# Reading a minibinder interface on a PadR regulator

The binder covers a patch of helices, strands and loops where tyrosines and prolines lie among polar and charged side chains. This surface belongs to the N-terminal domain-containing PadR transcription regulator from Bacillota. All structures and binding outcomes here are computed, and none has been tested experimentally.

Target sequence: MSHNSESGPMTENTQLIRGILEGCILALVRKKESYGYWIVEKLRESGFSDIQESTVYPILNRLEKRGLFIGRRKPSKLGPPRKYYSISSKGLAELERFTKIWKIIKNNVDIILREELN

Starting 78-residue minibinder: MLTEKQKEEIKEELEESMYRFEEEGEDIDDLIGGFFAIAEKYKPERLKEAARWIMDYFGGTEENMRELFERLKEILEQ

Predicted complex (target, then binder):
């Protein structure tokens, strides 16, 4: 992908929702310790039906590098150990912050977009 | 089914992604996303399966992404 040819709407749409996806992923993993592809499938089941692995896996790696997730490989009876993510205390604080801010943003956006949503 | 032209395009894109990471300081998360995007664009499921395997069993460390890079190139030679 060259920097000249890829400033299209798809890239901009991915950037627009990436912060929201981080919050959603924090919430999914808080509810249940999870591995990467399971998170992809849960996002799709929740309505992000076209979400790509190219969007989700970088987010998982970034959340772990920032200390919001803890990655652990767990023994499996059916194959090699699989990498699971759990939420850290720092991740819980970030999820709480996101949830509060999301309530405010959602309300403000709904008000501003009300006439466009007729 | 990949054509020989498509195989060369994939190799070039993989090499460019690795170059940006190694020589130009691109974040490893962007390298991870880039490898998945290449696999998604050209659609032999084998490339995506290899990337998913590395991520779901080992994670996105620099060492593992270098291993994935070599494995993706090997898949293209088959």
């Amino acid at each position: 992908m060259s920097h000249n040819s890829e400033s299209g709407p798809m890239t901009e749409n991915t950037q627009l929702i990436r912060g929201i996806l981080e919050g959603c992923i924090l919430a999914l993993v808080r509810k249940k310790e999870s591995y990467g592809y399971w998170i992809v499938e849960k996002l799709r089941e929740s309505g992000f039906s076209d979400i790509q692995e190219s969007t989700v896996y970088p987010i998982l790696n970034r959340l772990e590098k920032r200390g919001l997730f803890i990655g652990r490989r767990k023994p499996s009876k059916l194959g090699p150990p699989r990498k699971y993510y759990s939420i850290s205390s720092k991740g819980l604080a970030e999820l709480e912050r996101f949830t509060k801010i999301w309530k405010i943003i959602k309300n403000n956006v709904d008000i501003i977009l009300r006439e466009e949503l007729n | 089914m990949l054509t020989e032209k498509q195989k060369e395009e994939i190799k070039e894109e993989l090499e460019e992604s690795m170059y940006r990471f190694e020589e130009e300081g691109e974040d490893i998360d962007d390298l991870i996303g880039g490898f998945f995007a290449i696999a998604e664009k050209y659609k032999p499921e084998r490339l995506k399966e290899a990337a998913r395997w590395i991520m779901d069993y080992f994670g996105g460390t620099e060492e593992n992404m270098r291993e994935l890079f070599e494995r993706l190139k090997e898949i293209l030679e088959q």

Every substitution is in the binder. Each variant is built from and compared with the reference, the best design so far, which is initially the starting sequence.

## 1. Positions 52 and 56

What follows from Arg52Leu and Asp56Lys?

Prediction: The variant ranks far lower, with no reliable placement on the target. In the reference, Arg52 forms a salt bridge with target Glu53, and Asp56 hydrogen-bonds to target Tyr57 and the backbone of target Tyr37. Leucine cannot form that bridge, and lysine cannot accept hydrogen bonds, so either could be responsible.

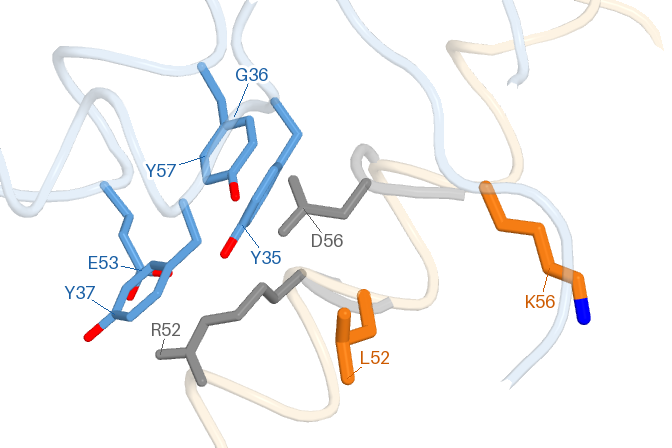
Asp56Lys and Arg52Leu are overlaid on the reference pose near target Tyr37, Glu53 and Tyr57, with old side chains gray, new ones orange and target residues blue. Only one of the repeated predictions is pictured each time, with dashes for its possible hydrogen bonds; the discussion ignores those that don't recur across predictions.

## 2. Positions 29 and 36

How does Asp29Trp fare alongside Phe36Asn?

Prediction: Much weaker binding is expected, and the pose is uncertain. Asp29 pairs with target Arg62 and Lys65, while Phe36 rests against target Glu53, Ser54 and Tyr57. Tryptophan may crowd the first site, and asparagine offers the second less nonpolar surface.

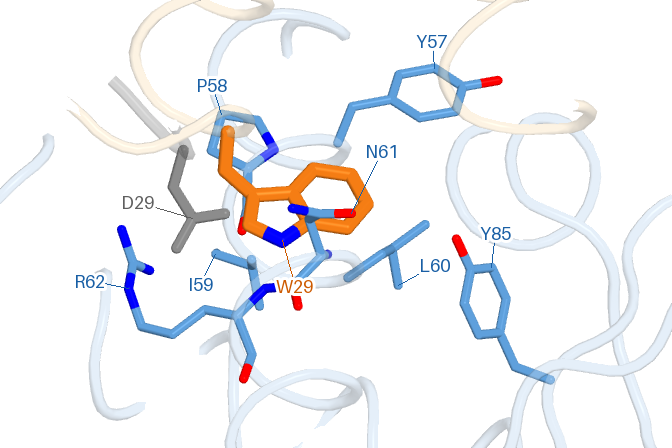
Asp29Trp is overlaid on the reference pose beside target Pro58, Asn61 and Arg62.

## 3. Positions 33 and 37

What do Gly33Phe and Ala37Leu do?

Prediction: Predicted affinity decreases, and no dependable pose emerges. Both original residues graze target Ser54, and Gly33 also skims target Pro58. These narrow gaps may not hold larger side chains.

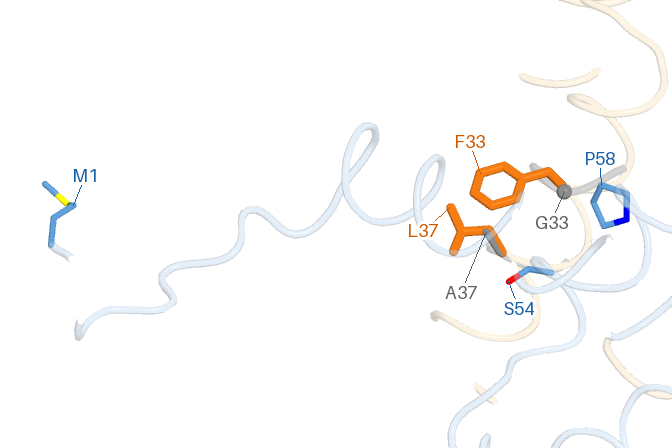
Gly33Phe and Ala37Leu appear with target Ser54 and Pro58.

## 4. Positions 37 and 52

How do Ala37Gly and Arg52Lys compare with the reference?

Prediction: The variant ranks lower, and its placement is unresolved. Lysine keeps the charge but lacks the flat guanidinium group of Arg52, which may suit both target Tyr37 and Glu53. Glycine may also loosen the binder's second helix.

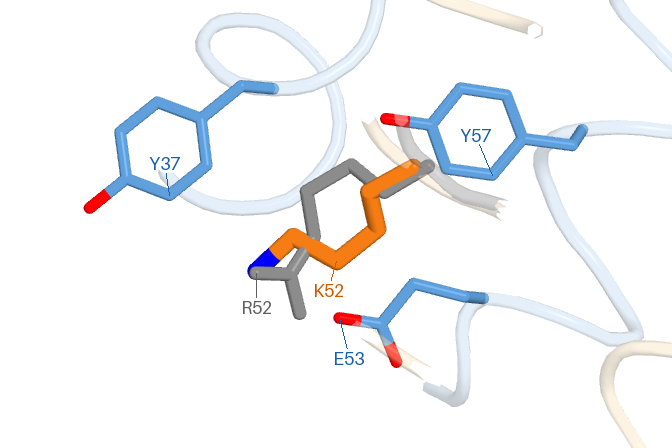
Arg52Lys is shown near target Tyr37 and Glu53.

## 5. Positions 28 and 53

What happens with Ile28Ala and Trp53Glu?

Prediction: This design is predicted to bind worse and has no trustworthy pose. Ile28 leans against target Lys65, whereas Trp53 has no consistent target contact in the reference. Removing two large hydrophobic side chains might undermine the binder's own fold.

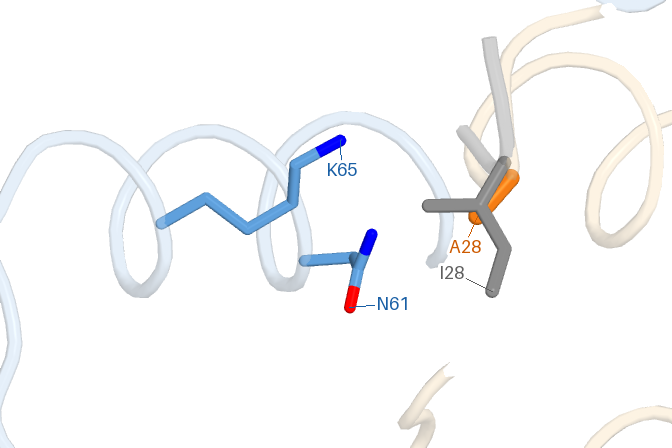
Ile28Ala is drawn with target Asn61 and Lys65.

## 6. Positions 29, 33 and 54

What is the effect of Asp29Pro, Gly33Ala and Ile54Tyr?

Prediction: A weaker binder is expected. Pro29 still meets target Pro58, Asn61 and Arg62 but loses aspartate's polar bonds, and proline may strain the helix. Ala33 touches target Pro58, while Tyr54 makes no lasting target contact. Binder Asp27 and Phe58 also let go of target Lys65 and Arg73, respectively.

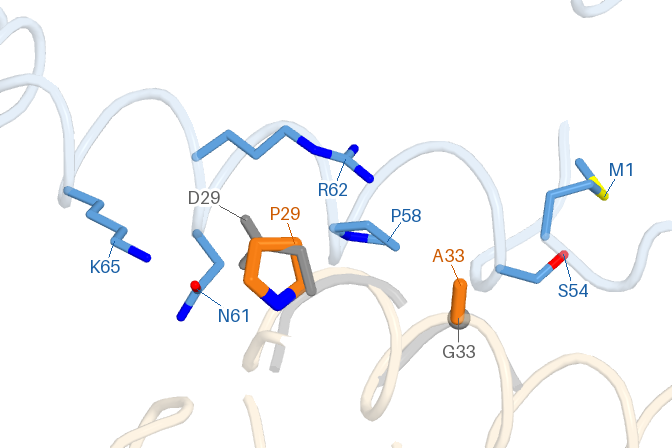
Asp29Pro and Gly33Ala appear near target Ser54, Pro58, Asn61 and Arg62.

## 7. Positions 55 and 57

Where do Met55Val and Tyr57Leu leave the design?

Prediction: It ranks far lower, without a credible docked arrangement. Met55 lies against target Tyr57, which valine may not reach. The binder's own Tyr57 covers target Pro80, Pro81 and Arg82 and hydrogen-bonds to that arginine; leucine has neither its ring nor its hydroxyl.

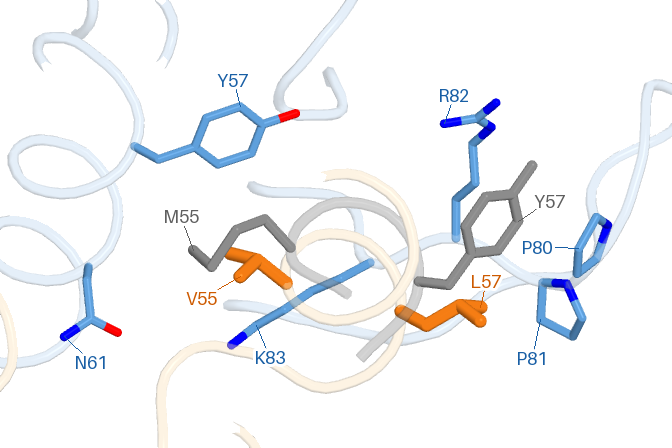
Tyr57Leu and Met55Val are shown with target Tyr57, Pro80, Pro81 and Arg82.

## 8. Positions 30 and 48

What comes of Asp30Glu with Lys48Leu?

Prediction: The variant is predicted to bind better and becomes the reference. Leu48 gives up lysine's salt bridge with target Glu53 but stays against that residue. Glu30 brushes target Arg18, and binder Asp56 gains contact with target Gly36. Both new residues favor helices, which may help, although the contacts alone do not explain the gain.

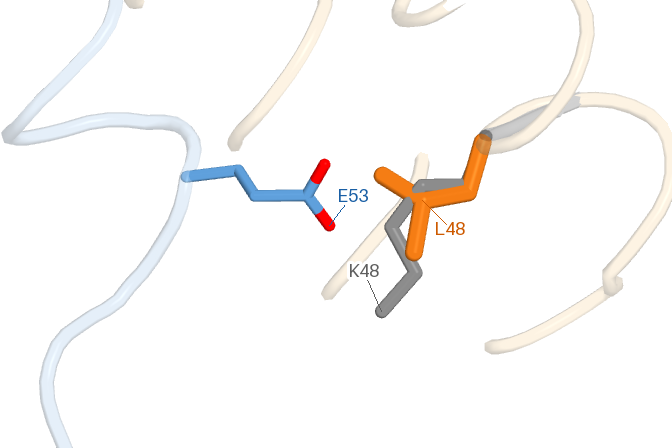
Lys48Leu is shown beside target Glu53.

## 9. Positions 55 and 64

How does Met55Val fare with Asn64Glu?

Prediction: Predicted affinity decreases sharply, leaving the pose in doubt. Asn64 has no regular target contact. Val55 also appears in variant 7, so suspicion falls on the loss of methionine against target Tyr57, though neither variant isolates it.

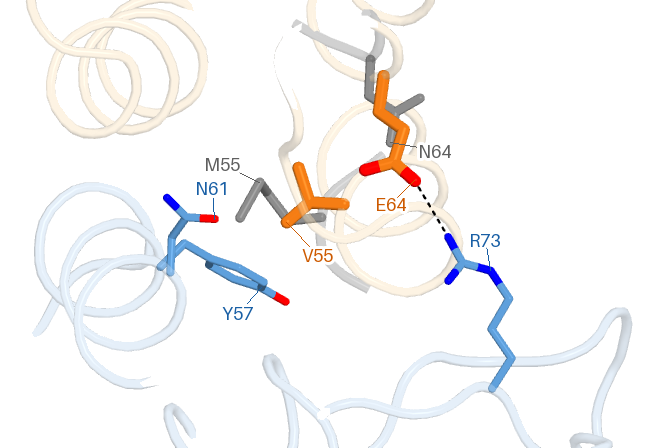
Met55Val and Asn64Glu appear with target Tyr57, Asn61 and Arg73.

## 10. Positions 29 and 36

What results from Asp29Ile and Phe36Trp?

Prediction: The design is expected to be a much weaker binder, and it cannot be placed with confidence. Branched isoleucine may fit poorly beside target Pro58 and Arg62. Tryptophan remains aromatic but may overfill the space Phe36 occupies against target Ser54 and Tyr57.

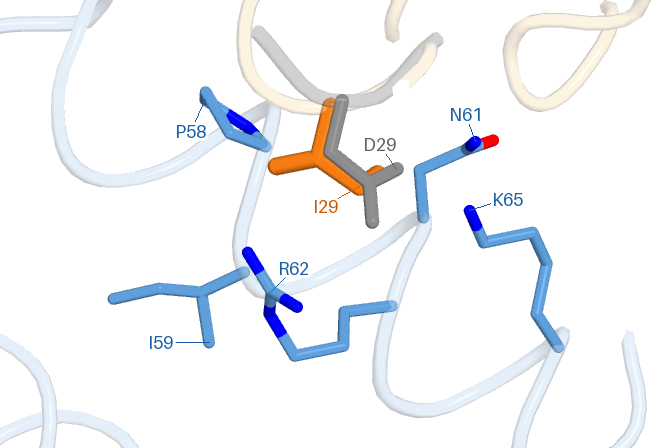
Asp29Ile is overlaid on the reference pose near target Pro58, Asn61 and Arg62.

## 11. Positions 32 and 37

What do Ile32Ala and Ala37Tyr change?

Prediction: The ranking falls a long way, and no firm pose is found. Ile32 spans target Tyr57, Pro58 and Asn61, so alanine probably leaves a hollow. Tyrosine may meanwhile collide with target Ser54.

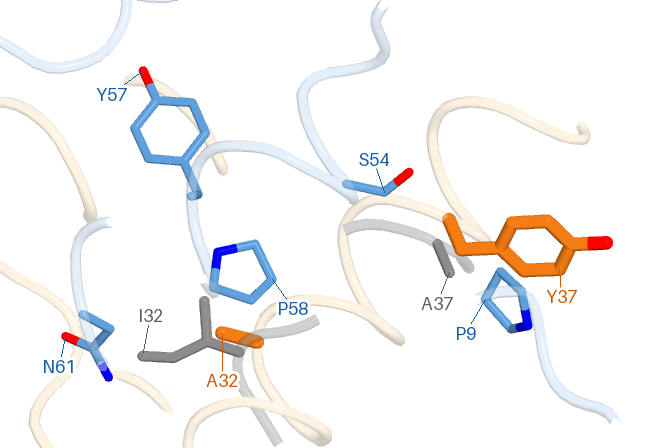
Ile32Ala and Ala37Tyr are drawn with target Ser54, Tyr57, Pro58 and Asn61.

## 12. Positions 40, 48 and 55

How do Glu40Arg, Leu48Gln and Met55Phe act together?

Prediction: Binding is predicted to be far worse, with an unsettled pose. Glu40 hydrogen-bonds to the backbone of target Glu53 and Ser54, an acceptor role arginine cannot fill. Glutamine makes position 48 polar, and phenylalanine may be too rigid against target Tyr57. Their separate contributions are unknown.

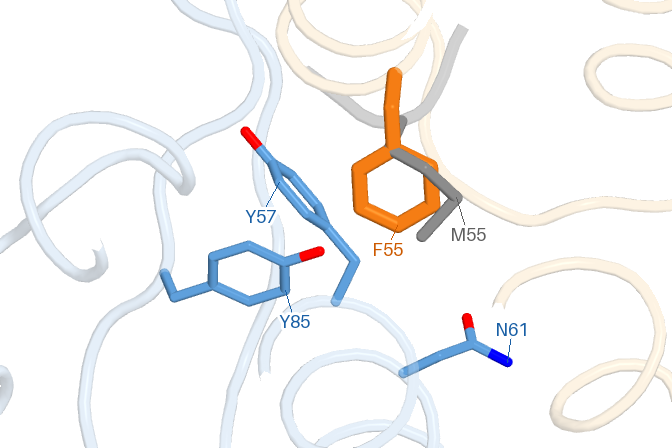
Met55Phe is shown near target Tyr57, Asn61 and Tyr85.

## 13. Positions 37, 40 and 56

What is expected of Ala37Lys, Glu40Ile and Asp56Thr?

Prediction: This variant ranks much lower and lacks a convincing pose. It removes both carboxylates that hydrogen-bond to the target backbone, around Ser54 and Tyr37. Isoleucine cannot replace those bonds, threonine may fall short, and lysine adds bulk near target Ser54.

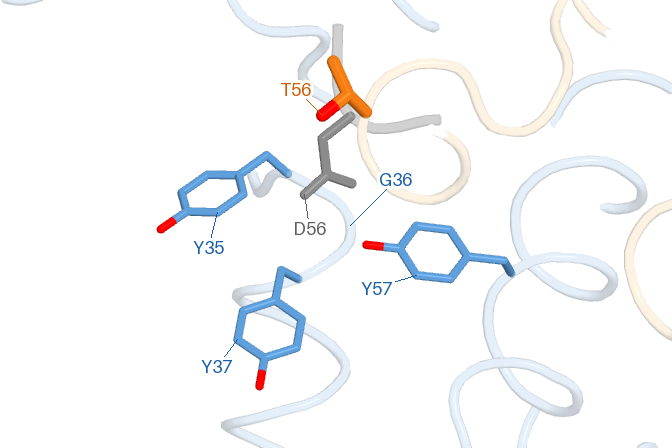
Asp56Thr is overlaid on the reference pose beside target Gly36, Tyr37 and Tyr57.

## 14. Positions 28 and 29

What follows from Ile28Leu and Asp29Ser?

Prediction: Predicted affinity increases, making this the reference. Leu28 trades contact with target Lys65 for a light touch on target Asn61. Ser29 loses aspartate's salt bridges but nestles against target Pro58, Asn61 and Arg62, hydrogen-bonding to the arginine. Compact fit may matter more here than charge.

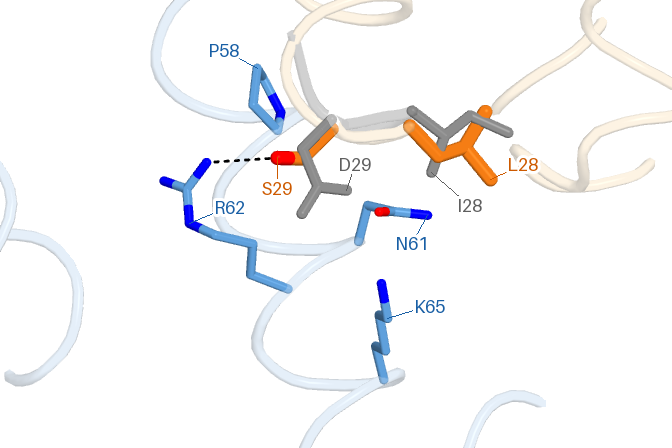
Asp29Ser and Ile28Leu appear with target Pro58, Asn61, Arg62 and Lys65.

## 15. Positions 29, 44 and 56

How do Ser29Ala, Pro44Ser and Asp56Glu fare?

Prediction: The variant ranks higher and takes over as the reference. Glu56 retains aspartate's hydrogen bonds and adds one to the backbone of target Gly36, plus a salt bridge with target Arg82. Ala29 keeps serine's close fit without its hydrogen bond, and binder Asp27 and Glu30 now pair with target Arg62. Position 44 stays off the interface. Glutamate's reach plausibly helps, but the three substitutions are not tested separately.

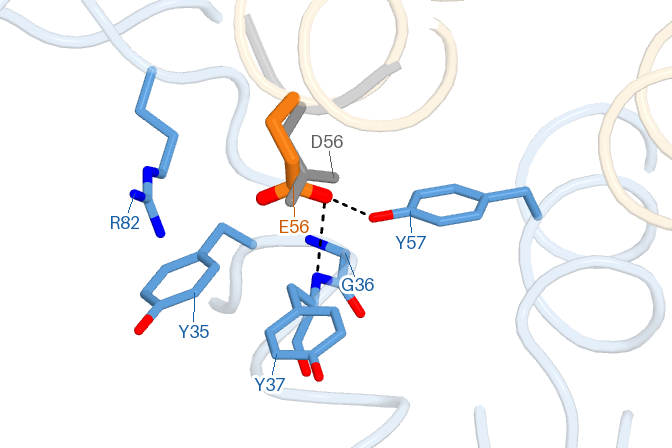
Asp56Glu is shown with target Gly36, Tyr37, Tyr57 and Arg82.

## 16. Positions 30 and 40

What happens with Glu30Phe and Glu40Gln?

Prediction: A far weaker binder is expected. Phe30 loses the salt bridge to target Arg62 and finds no stable replacement. Gln40 keeps the hydrogen bonds to target Glu53 and Ser54 and adds one to target Gln52. The lost bridge may contribute, as may weaker bonding by a neutral amide.

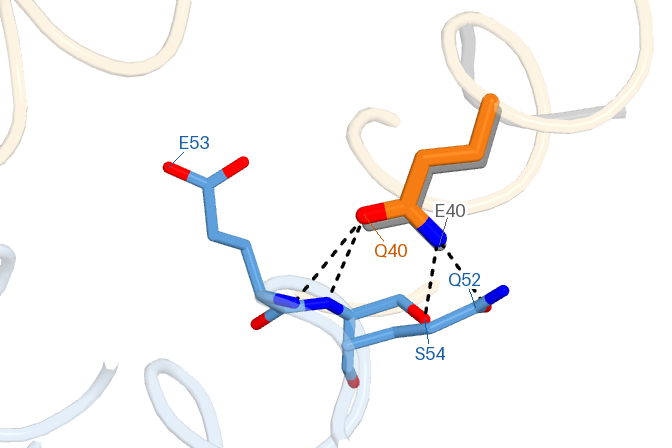
Glu40Gln is drawn beside target Gln52, Glu53 and Ser54.

## 17. Positions 33 and 55

What is the effect of Gly33Thr and Met55Trp?

Prediction: The design is predicted to bind much worse, despite new contacts. Thr33 meets target Pro58, and Trp55 reaches beyond target Tyr57 to Asn61 and hydrogen-bonds to target Tyr85. However, binder Ala29 loses target Pro58 and Arg62, and binder Asp27 switches from target Arg62 to Lys65. The added bulk may displace the second helix.

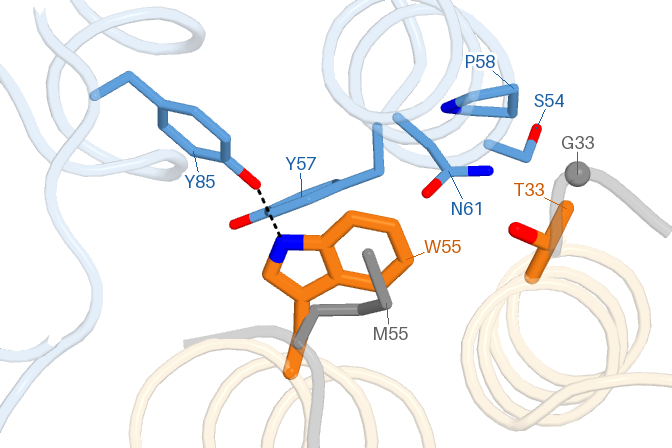
Met55Trp and Gly33Thr appear with target Tyr57, Pro58, Asn61 and Tyr85.

## What this target wants from a binder

Variant 15 is the best design, ranking far higher than the start with a confidently modeled interface. It carries Ile28Leu, Asp29Ala, Asp30Glu, Pro44Ser, Lys48Leu and Asp56Glu.

Final sequence: MLTEKQKEEIKEELEESMYRFEEEGEDLAELIGGFFAIAEKYKSERLLEAARWIMEYFGGTEENMRELFERLKEILEQ

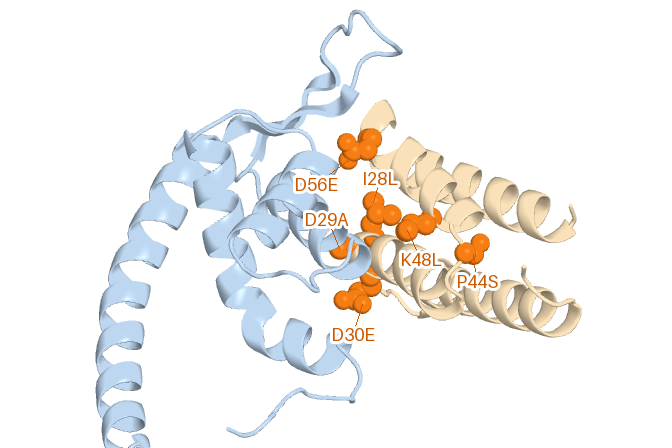
The final complex shows the target in pale blue, the binder in pale orange and side chains that differ from the start as orange spheres.

The predictions favor a closely fitted nonpolar center, with binder Ile32, Phe36 and Met55 around target Tyr57, and binder Tyr57 over target Pro80 and Pro81. They favor glutamates at binder positions 40 and 56 to meet the target backbone, acids at 27 and 30 facing target Arg62, and Arg52 with Leu48 beside target Glu53.

Small residues are preferred along the binder's second helix: alanine or serine at 29, glycine at 33 and alanine at 37. The predictions argue against bulk at those sites, proline at 29, replacing Met55, and removing the carboxylates at 40 and 56. Because every variant combines substitutions, each single-position preference remains an inference.